The target is a glutaredoxin domain-containing protein from Actinomycetes.

Target sequence: MSDTPRPTVYGTGWCPDVARSRALLDRRGIAYDYVDVDADRAAAKRVYRLQRGTRRVPTIVLADGTVLVEPTDDELAAALDTRT

Starting minibinder sequence: NNGNEDEPFSDEALEREFARTMRLVDRIVRREGVSSAEAVEVAFRFSDRVEAGGMTRRAIRRAARRFFREARRLGVSEASIALLRREIRRFLAQ

Predicted structure:
Amino acid sequence: MSDTPRPTVYGTGWCPDVARSRALLDRRGIAYDYVDVDADRAAAKRVYRLQRGTRRVPTIVLADGTVLVEPTDDELAAALDTRT
Amino acid sequence: NNGNEDEPFSDEALEREFARTMRLVDRIVRREGVSSAEAVEVAFRFSDRVEAGGMTRRAIRRAARRFFREARRLGVSEASIALLRREIRRFLAQ
Repeated sequence: MSDTPRPTVYGTGWCPDVARSRALLDRRGIAYDYVDVDADRAAAKRVYRLQRGTRRVPTIVLADGTVLVEPTDDELAAALDTRT
Repeated sequence: NNGNEDEPFSDEALEREFARTMRLVDRIVRREGVSSAEAVEVAFRFSDRVEAGGMTRRAIRRAARRFFREARRLGVSEASIALLRREIRRFLAQ
């Protein structure tokens, strides 16, 4: 049984910021799960609750549970570096 | 045969409708200044009731009556409730 959690990226298909964060993860070779909040009610509800009434994307939940909401590339990179 | 009151909608159809409904809720919240967190939870209870009722036209109509009552309690205007009702009727007509 796999017990190695990986980041989850919550996004939408047309958001440039989501694409940018995914590209950073891809460049780093980091495997992640992608969840389209327009196609997954349970995920949308989780994001709205995390953000107390909004669903800003990208929302990135790192393997350790850290939540990043609309991070810059520098913020995302820094968070990934402190966890590798 | 989408006219069957007890035939469940597919998950895919409900996913698209939930997304459309939440975008409308977001607009209503901005327009009317009601609590975003509370409005979102009212919409979530609607979604949860639909799922618990079997995702059918009958379940959606029953859940919608409570949805509108709860929205009124938050101070959502009748004009905005009419927009929500229109969207639900549009979905049920498919």

Nothing here is measured experimentally; all structures and effects on binding are computational predictions.

## Mutant 1: F18P

F18P, in the binder's first helix, gives a poorer predicted binder than the starting design. F18 lies against target R41, A44 and K45, whereas the mutant cannot be placed on the target with confidence. Proline removes the aromatic ring and tends to disrupt a helix, and either effect could contribute.

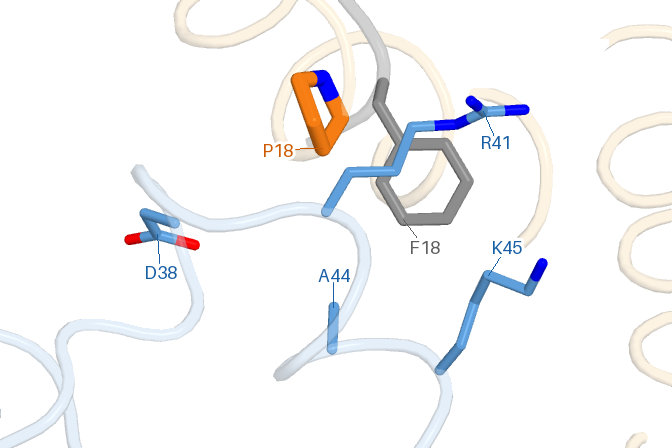
F18P with target D38, R41, A44 and K45, showing the old side chain in gray, the new one in orange and target residues in blue. In every panel, a dashed line is a polar contact in that particular model; the text goes by what most predictions agree on, which may be fewer bonds.

## Mutant 2: A19L

A19L, also in helix 1, is a poorer predicted binder than the start. The alanine methyl group rests on D38 in a target loop, and with leucine the model finds no reliable arrangement. A larger hydrophobic side chain may fit badly so close to an aspartate. A19 stays.

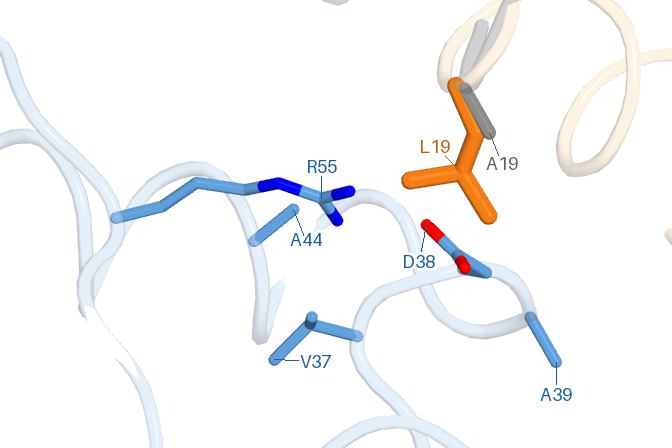
A19L laid onto the earlier design's pose, with target V37, D38, A39, A44 and R55.

## Mutant 3: M22F

With M22F in helix 1, the design is a poorer predicted binder, so methionine remains. M22 contacts Y48 on a target helix, but the mutant's placement is too uncertain to assign contacts. Flexible methionine may adapt to the tyrosine ring in a way that rigid phenylalanine cannot.

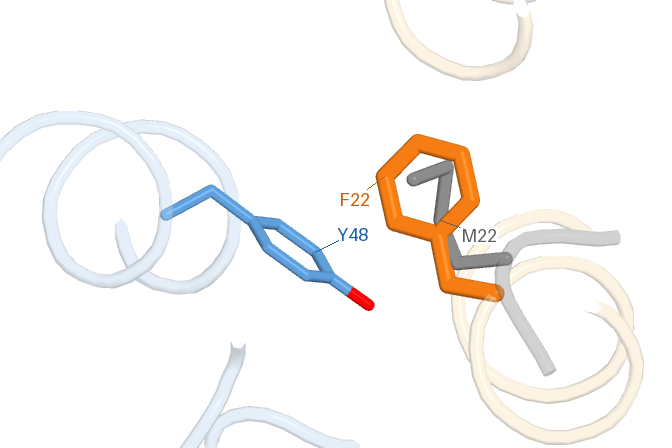
M22F beside target Y48.

## Mutant 4: F18D

F18D yields a poorer predicted binder than the start and is set aside. The ring that meets target R41, A44 and K45 becomes a short carboxylate, and no trustworthy complex emerges. Although two of those neighbours are positively charged, this spot appears to favor contact with their hydrocarbon stems over an opposite charge.

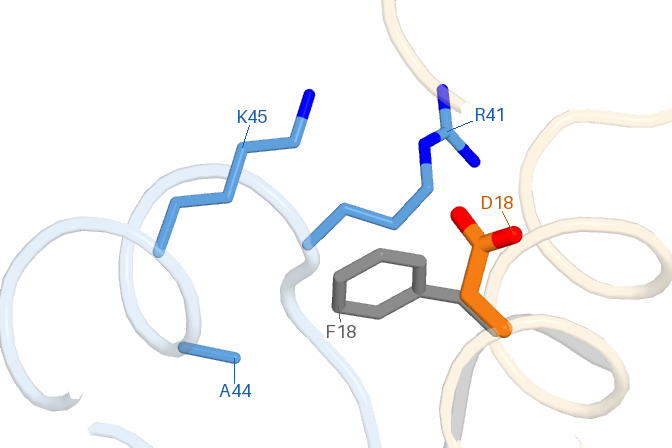
F18D overlaid on the earlier design's pose, with target R41, A44 and K45.

## Mutant 5: F18V

The F18V mutant is a poorer predicted binder, leaving the start as the best design so far. Its position on the target is uncertain. Valine is hydrophobic, but it is less suited to helices and probably too short to span target R41, A44 and K45 as phenylalanine does.

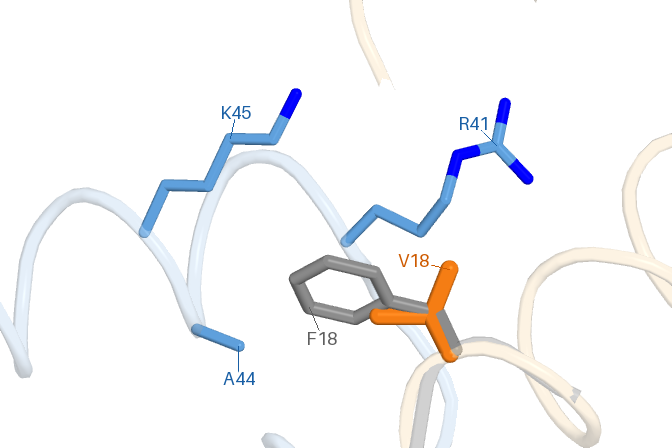
F18V superimposed on the earlier design's pose, with target R41, A44 and K45.

## Mutant 6: D26E

D26E, further along helix 1, makes a better predicted binder and is carried forward. Both aspartate and glutamate lie against target Y48 and hydrogen-bond to it, so the contacts alone do not explain the gain. The extra methylene may let the same interaction form with less strain.

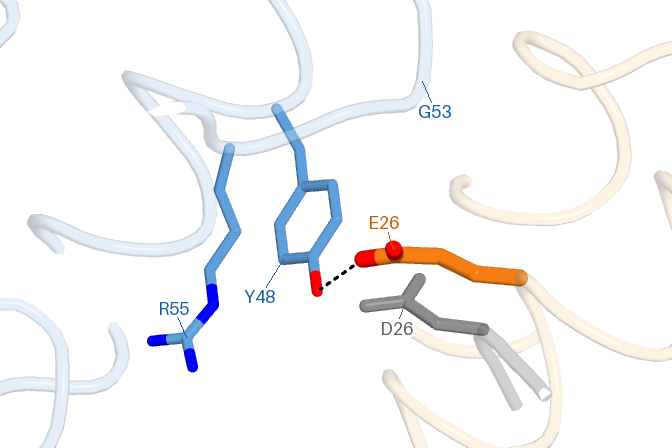
D26E with target Y48, G53 and R55.

## Mutant 7: E15K

E15K, in helix 1, is a far poorer predicted binder than the best design so far and is dropped. E15 sits against target A39, D40 and R41, with a hydrogen bond to the R41 backbone and a salt bridge to its side chain. The lysine mutant has no dependable docked structure. A plausible cause is that a long, positively charged side chain is repelled by that arginine.

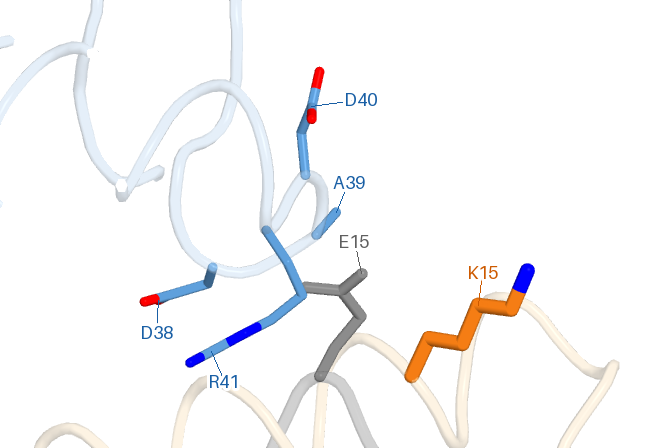
E15K with target D38, A39, D40 and R41.

## Mutant 8: A37I

A37I, in the binder's second helix, produces a better predicted binder. Alanine only grazes R52 in a target loop, while isoleucine reaches far enough to settle against it. Arginine has a long hydrocarbon stem, and covering more of it probably accounts for the gain. The best design so far now carries D26E and A37I.

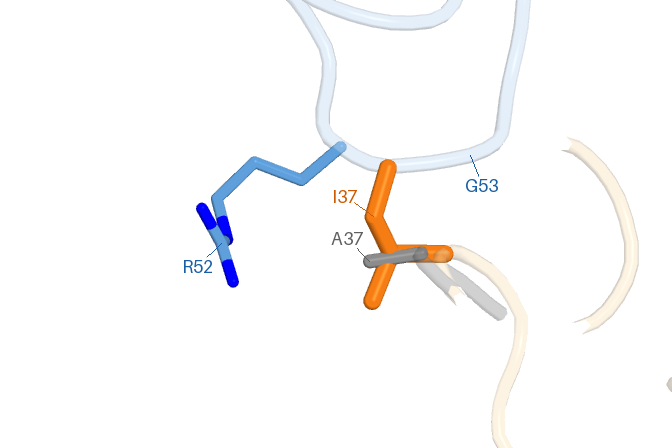
A37I beside target R52 and G53.

## Mutant 9: E15N

With E15N, the design becomes a far better predicted binder, and the edit joins D26E and A37I. Asparagine stays against target A39 and D40 and replaces the salt bridge to R41 with a hydrogen bond. Its hydrogen bonds to the target backbone go to A39 and R41, where glutamate's went to D40 and R41.

Nearby, binder D11 gains a backbone hydrogen bond to target R41, binder L14 comes against the same arginine, and binder F18 picks up contact with target A44. The shorter amide, which can both donate and accept hydrogen bonds, seems to seat this part of helix 1 more closely. A negative charge is evidently not required here.

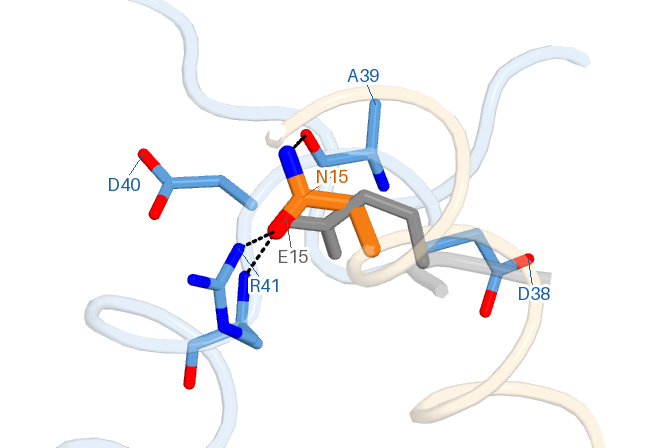
E15N with target D38, A39, D40 and R41.

## Mutant 10: M22L

M22L gives a far poorer predicted binder than the best design so far and is not kept. Leucine still touches target Y48, binder E26 gains a salt bridge to target R55, and binder E51 moves against target R41. However, binder L14 loses contact with target R41, and binder F18 with target A44 and K45. The branched side chain may shift helix 1 at the expense of those contacts.

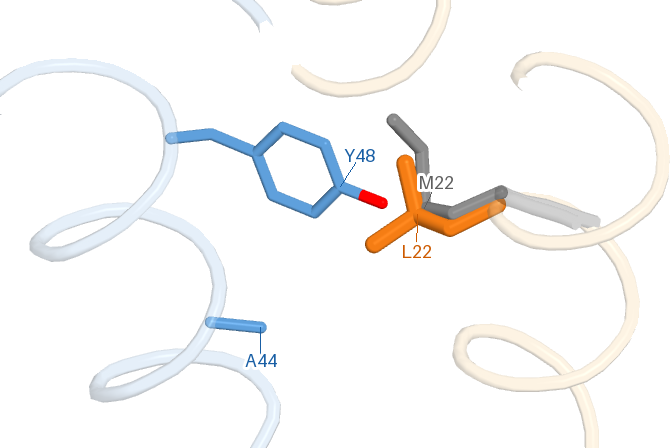
M22L with target A44 and Y48.

## Mutant 11: M22F

M22F, now made alongside E15N, D26E and A37I, is a far poorer predicted binder. The ring reaches target A44 and K45 as well as Y48, with a backbone hydrogen bond to Y48. Binder N15, R23 and E26 also gain contact with target R41, R55 and T54, respectively.

Against this, the contacts that accompanied E15N disappear: binder D11's backbone hydrogen bond to target R41, L14's contact with that arginine, and F18's with target A44. As with leucine, a less adaptable side chain may unseat the helix. M22 is retained.

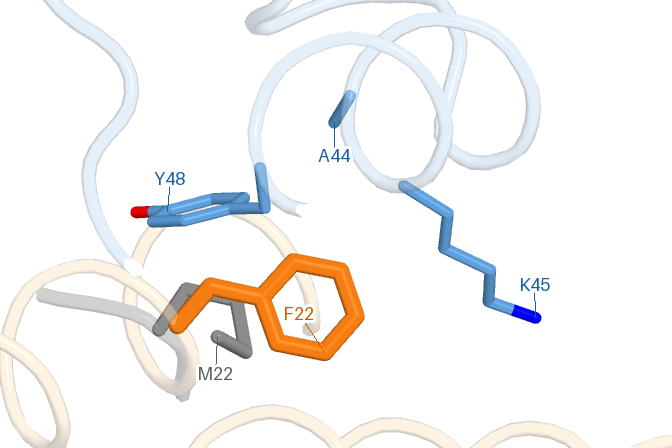
M22F with target A44, K45 and Y48.

## Mutant 12: L14I

L14I, in helix 1, is a comparable predicted binder to the best design so far, which keeps leucine. Either isomer leans on target R41. Binder N15 and E51 add contact with that arginine while binder D11 loses its backbone hydrogen bond to it, and these changes may roughly cancel.

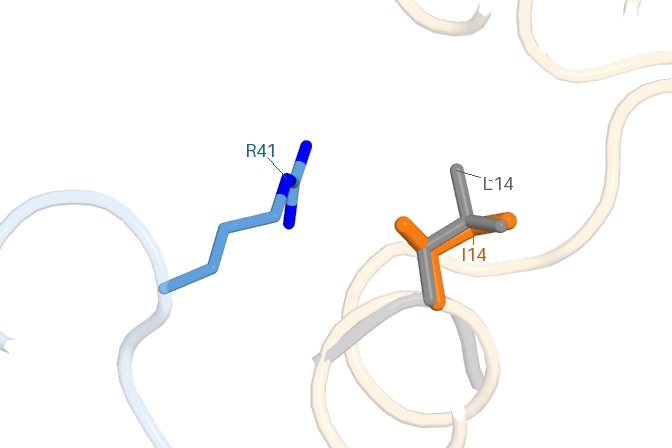
L14I beside target R41.

## Mutant 13: V40F

V40F, in helix 2, makes a far poorer predicted binder and is discarded. Phenylalanine meets target Y48 and G53 just as valine does, and binder E51 gains contact with target R41, so the contacts offer no clear explanation. The space beside the tyrosine and glycine may simply be too tight for a ring.

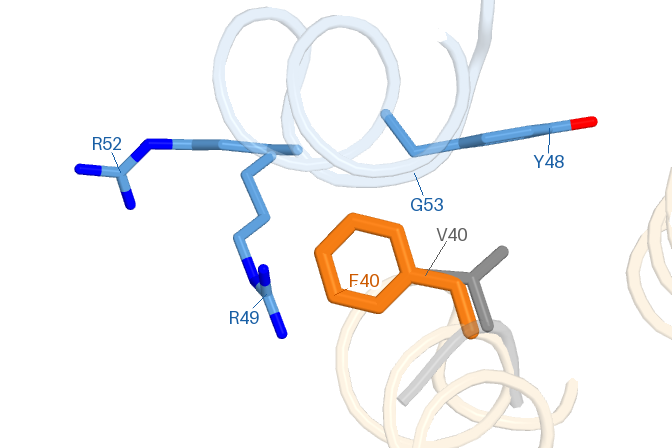
V40F with target Y48, R49, R52 and G53.

## Mutant 14: D11N

D11N, early in helix 1, leaves predicted binding about the same and is not adopted. The backbone hydrogen bond to target R41 persists, and the salt bridge to it becomes a hydrogen bond. Binder R23 also loses its salt bridge to target D38. Neither ion pair seems essential, perhaps because water competes well for charges at a protein surface.

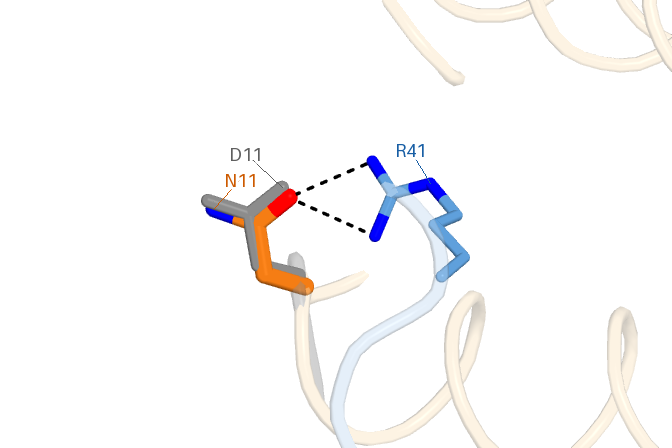
D11N beside target R41.

## Mutant 15: L14Q

The L14Q mutant is neither a better nor a poorer predicted binder, so L14 stays. Glutamine only brushes target R41, where leucine rests against it, and binder A19 loses contact with target D38. Together with L14I, this suggests that the side chain at position 14 contributes little.

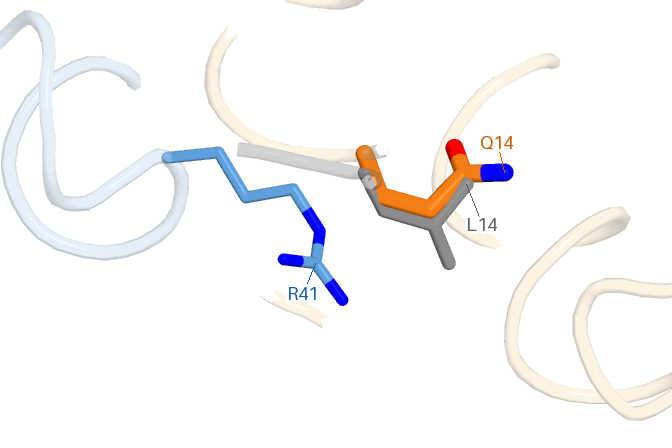
L14Q next to target R41.

## Mutant 16: S47D

S47D, in helix 2, gives a similar predicted binder and is not carried forward. Serine hydrogen-bonds to target K45, while aspartate lies against that lysine and forms salt bridges with both it and target R41. Binder E51 loses its own salt bridge to K45, so the new acid may largely take over a role already filled.

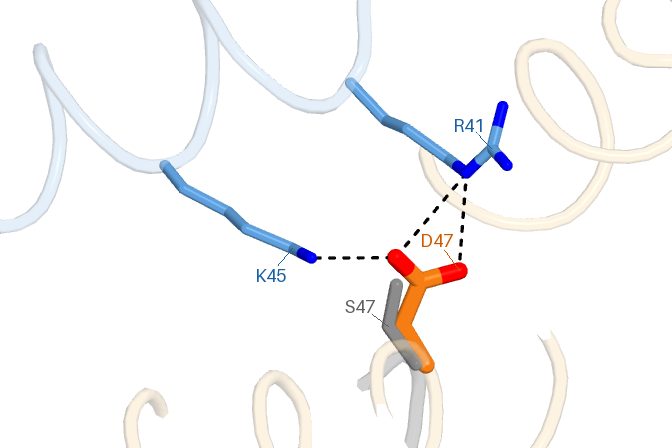
S47D with target R41 and K45.

## Mutant 17: A43Q

With A43Q in helix 2, the design is a poorer predicted binder, and alanine is kept. Neither residue has a consistent contact with the target, so the interface does not explain the result. The larger polar side chain might disturb how the binder's own helices fit together.

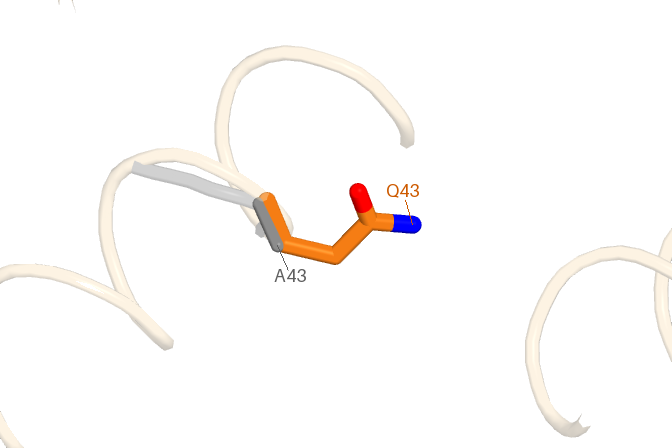
A43Q, with no target residue near enough to be drawn.

## Mutant 18: F44Y

F44Y, in helix 2, is a far poorer predicted binder than the best design so far. Binder F44 nestles among target K45, Y48 and R49, but the mutant cannot be docked reliably. Tyrosine adds only a hydroxyl, which may lack either room or a hydrogen-bond partner at this site. F44 stays.

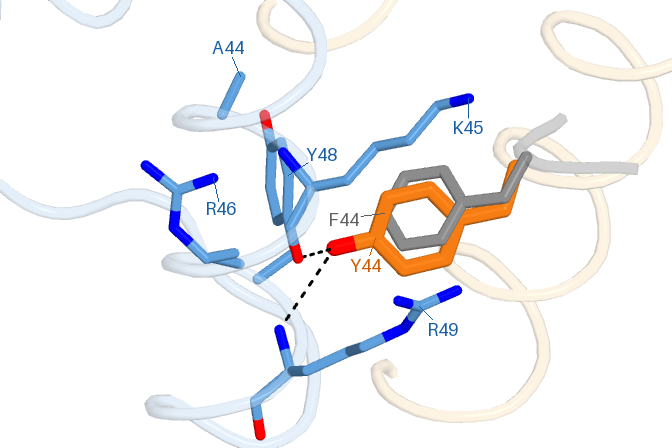
F44Y with target A44, K45, R46, Y48 and R49.

## The best design and what the target favors

The best design overall carries E15N, D26E and A37I. It is a far better predicted binder than the start, and its interface is modelled with confidence.

Final sequence: NNGNEDEPFSDEALNREFARTMRLVERIVRREGVSSIEAVEVAFRFSDRVEAGGMTRRAIRRAARRFFREARRLGVSEASIALLRREIRRFLAQ

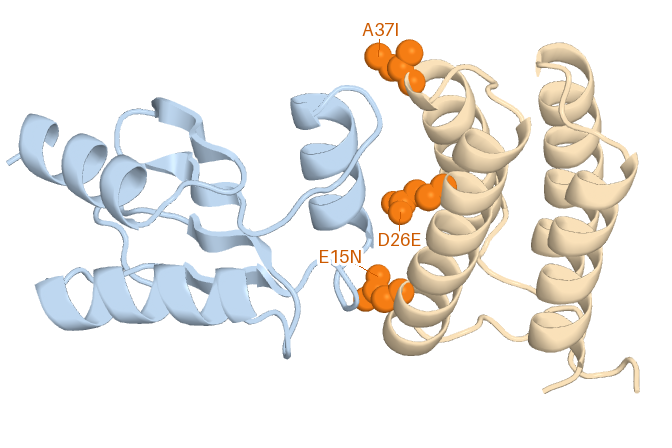
The whole final complex, with the target in pale blue, the binder in pale orange and the side chains changed by E15N, D26E and A37I as orange spheres.

The predictions favor two binder helices that cover the target's helical face from R41 to R49 and reach the loops on either side. Binder F18, M22, V40 and F44 form the hydrophobic centre, with the last three gathered around target Y48. Shape appears to matter as much as hydrophobicity: phenylalanine is preferred at 18 and 44, flexible methionine at 22 and compact valine at 40. Every replacement tried at these positions weakens predicted binding, including conservative ones.

Around that centre, the predictions favor a short, neutral amide at binder position 15 to hydrogen-bond with the backbone of target A39 and R41. They also prefer glutamate to aspartate at 26, beside target Y48, and isoleucine to alanine at 37, against target R52. Binder E41, D48 and E51 pair with the target's basic R49, K45 and R41, though no edit tests their contribution. Binder positions 11, 14 and 47 tolerate the substitutions tried.

The predictions disfavor lysine at binder position 15, the larger side chains tried at 19, 40 and 43, and a hydroxyl on the ring at 44. Extra contacts or salt bridges do not by themselves make a better predicted binder, particularly when they come at the cost of helix 1's fit against target R41 and A44.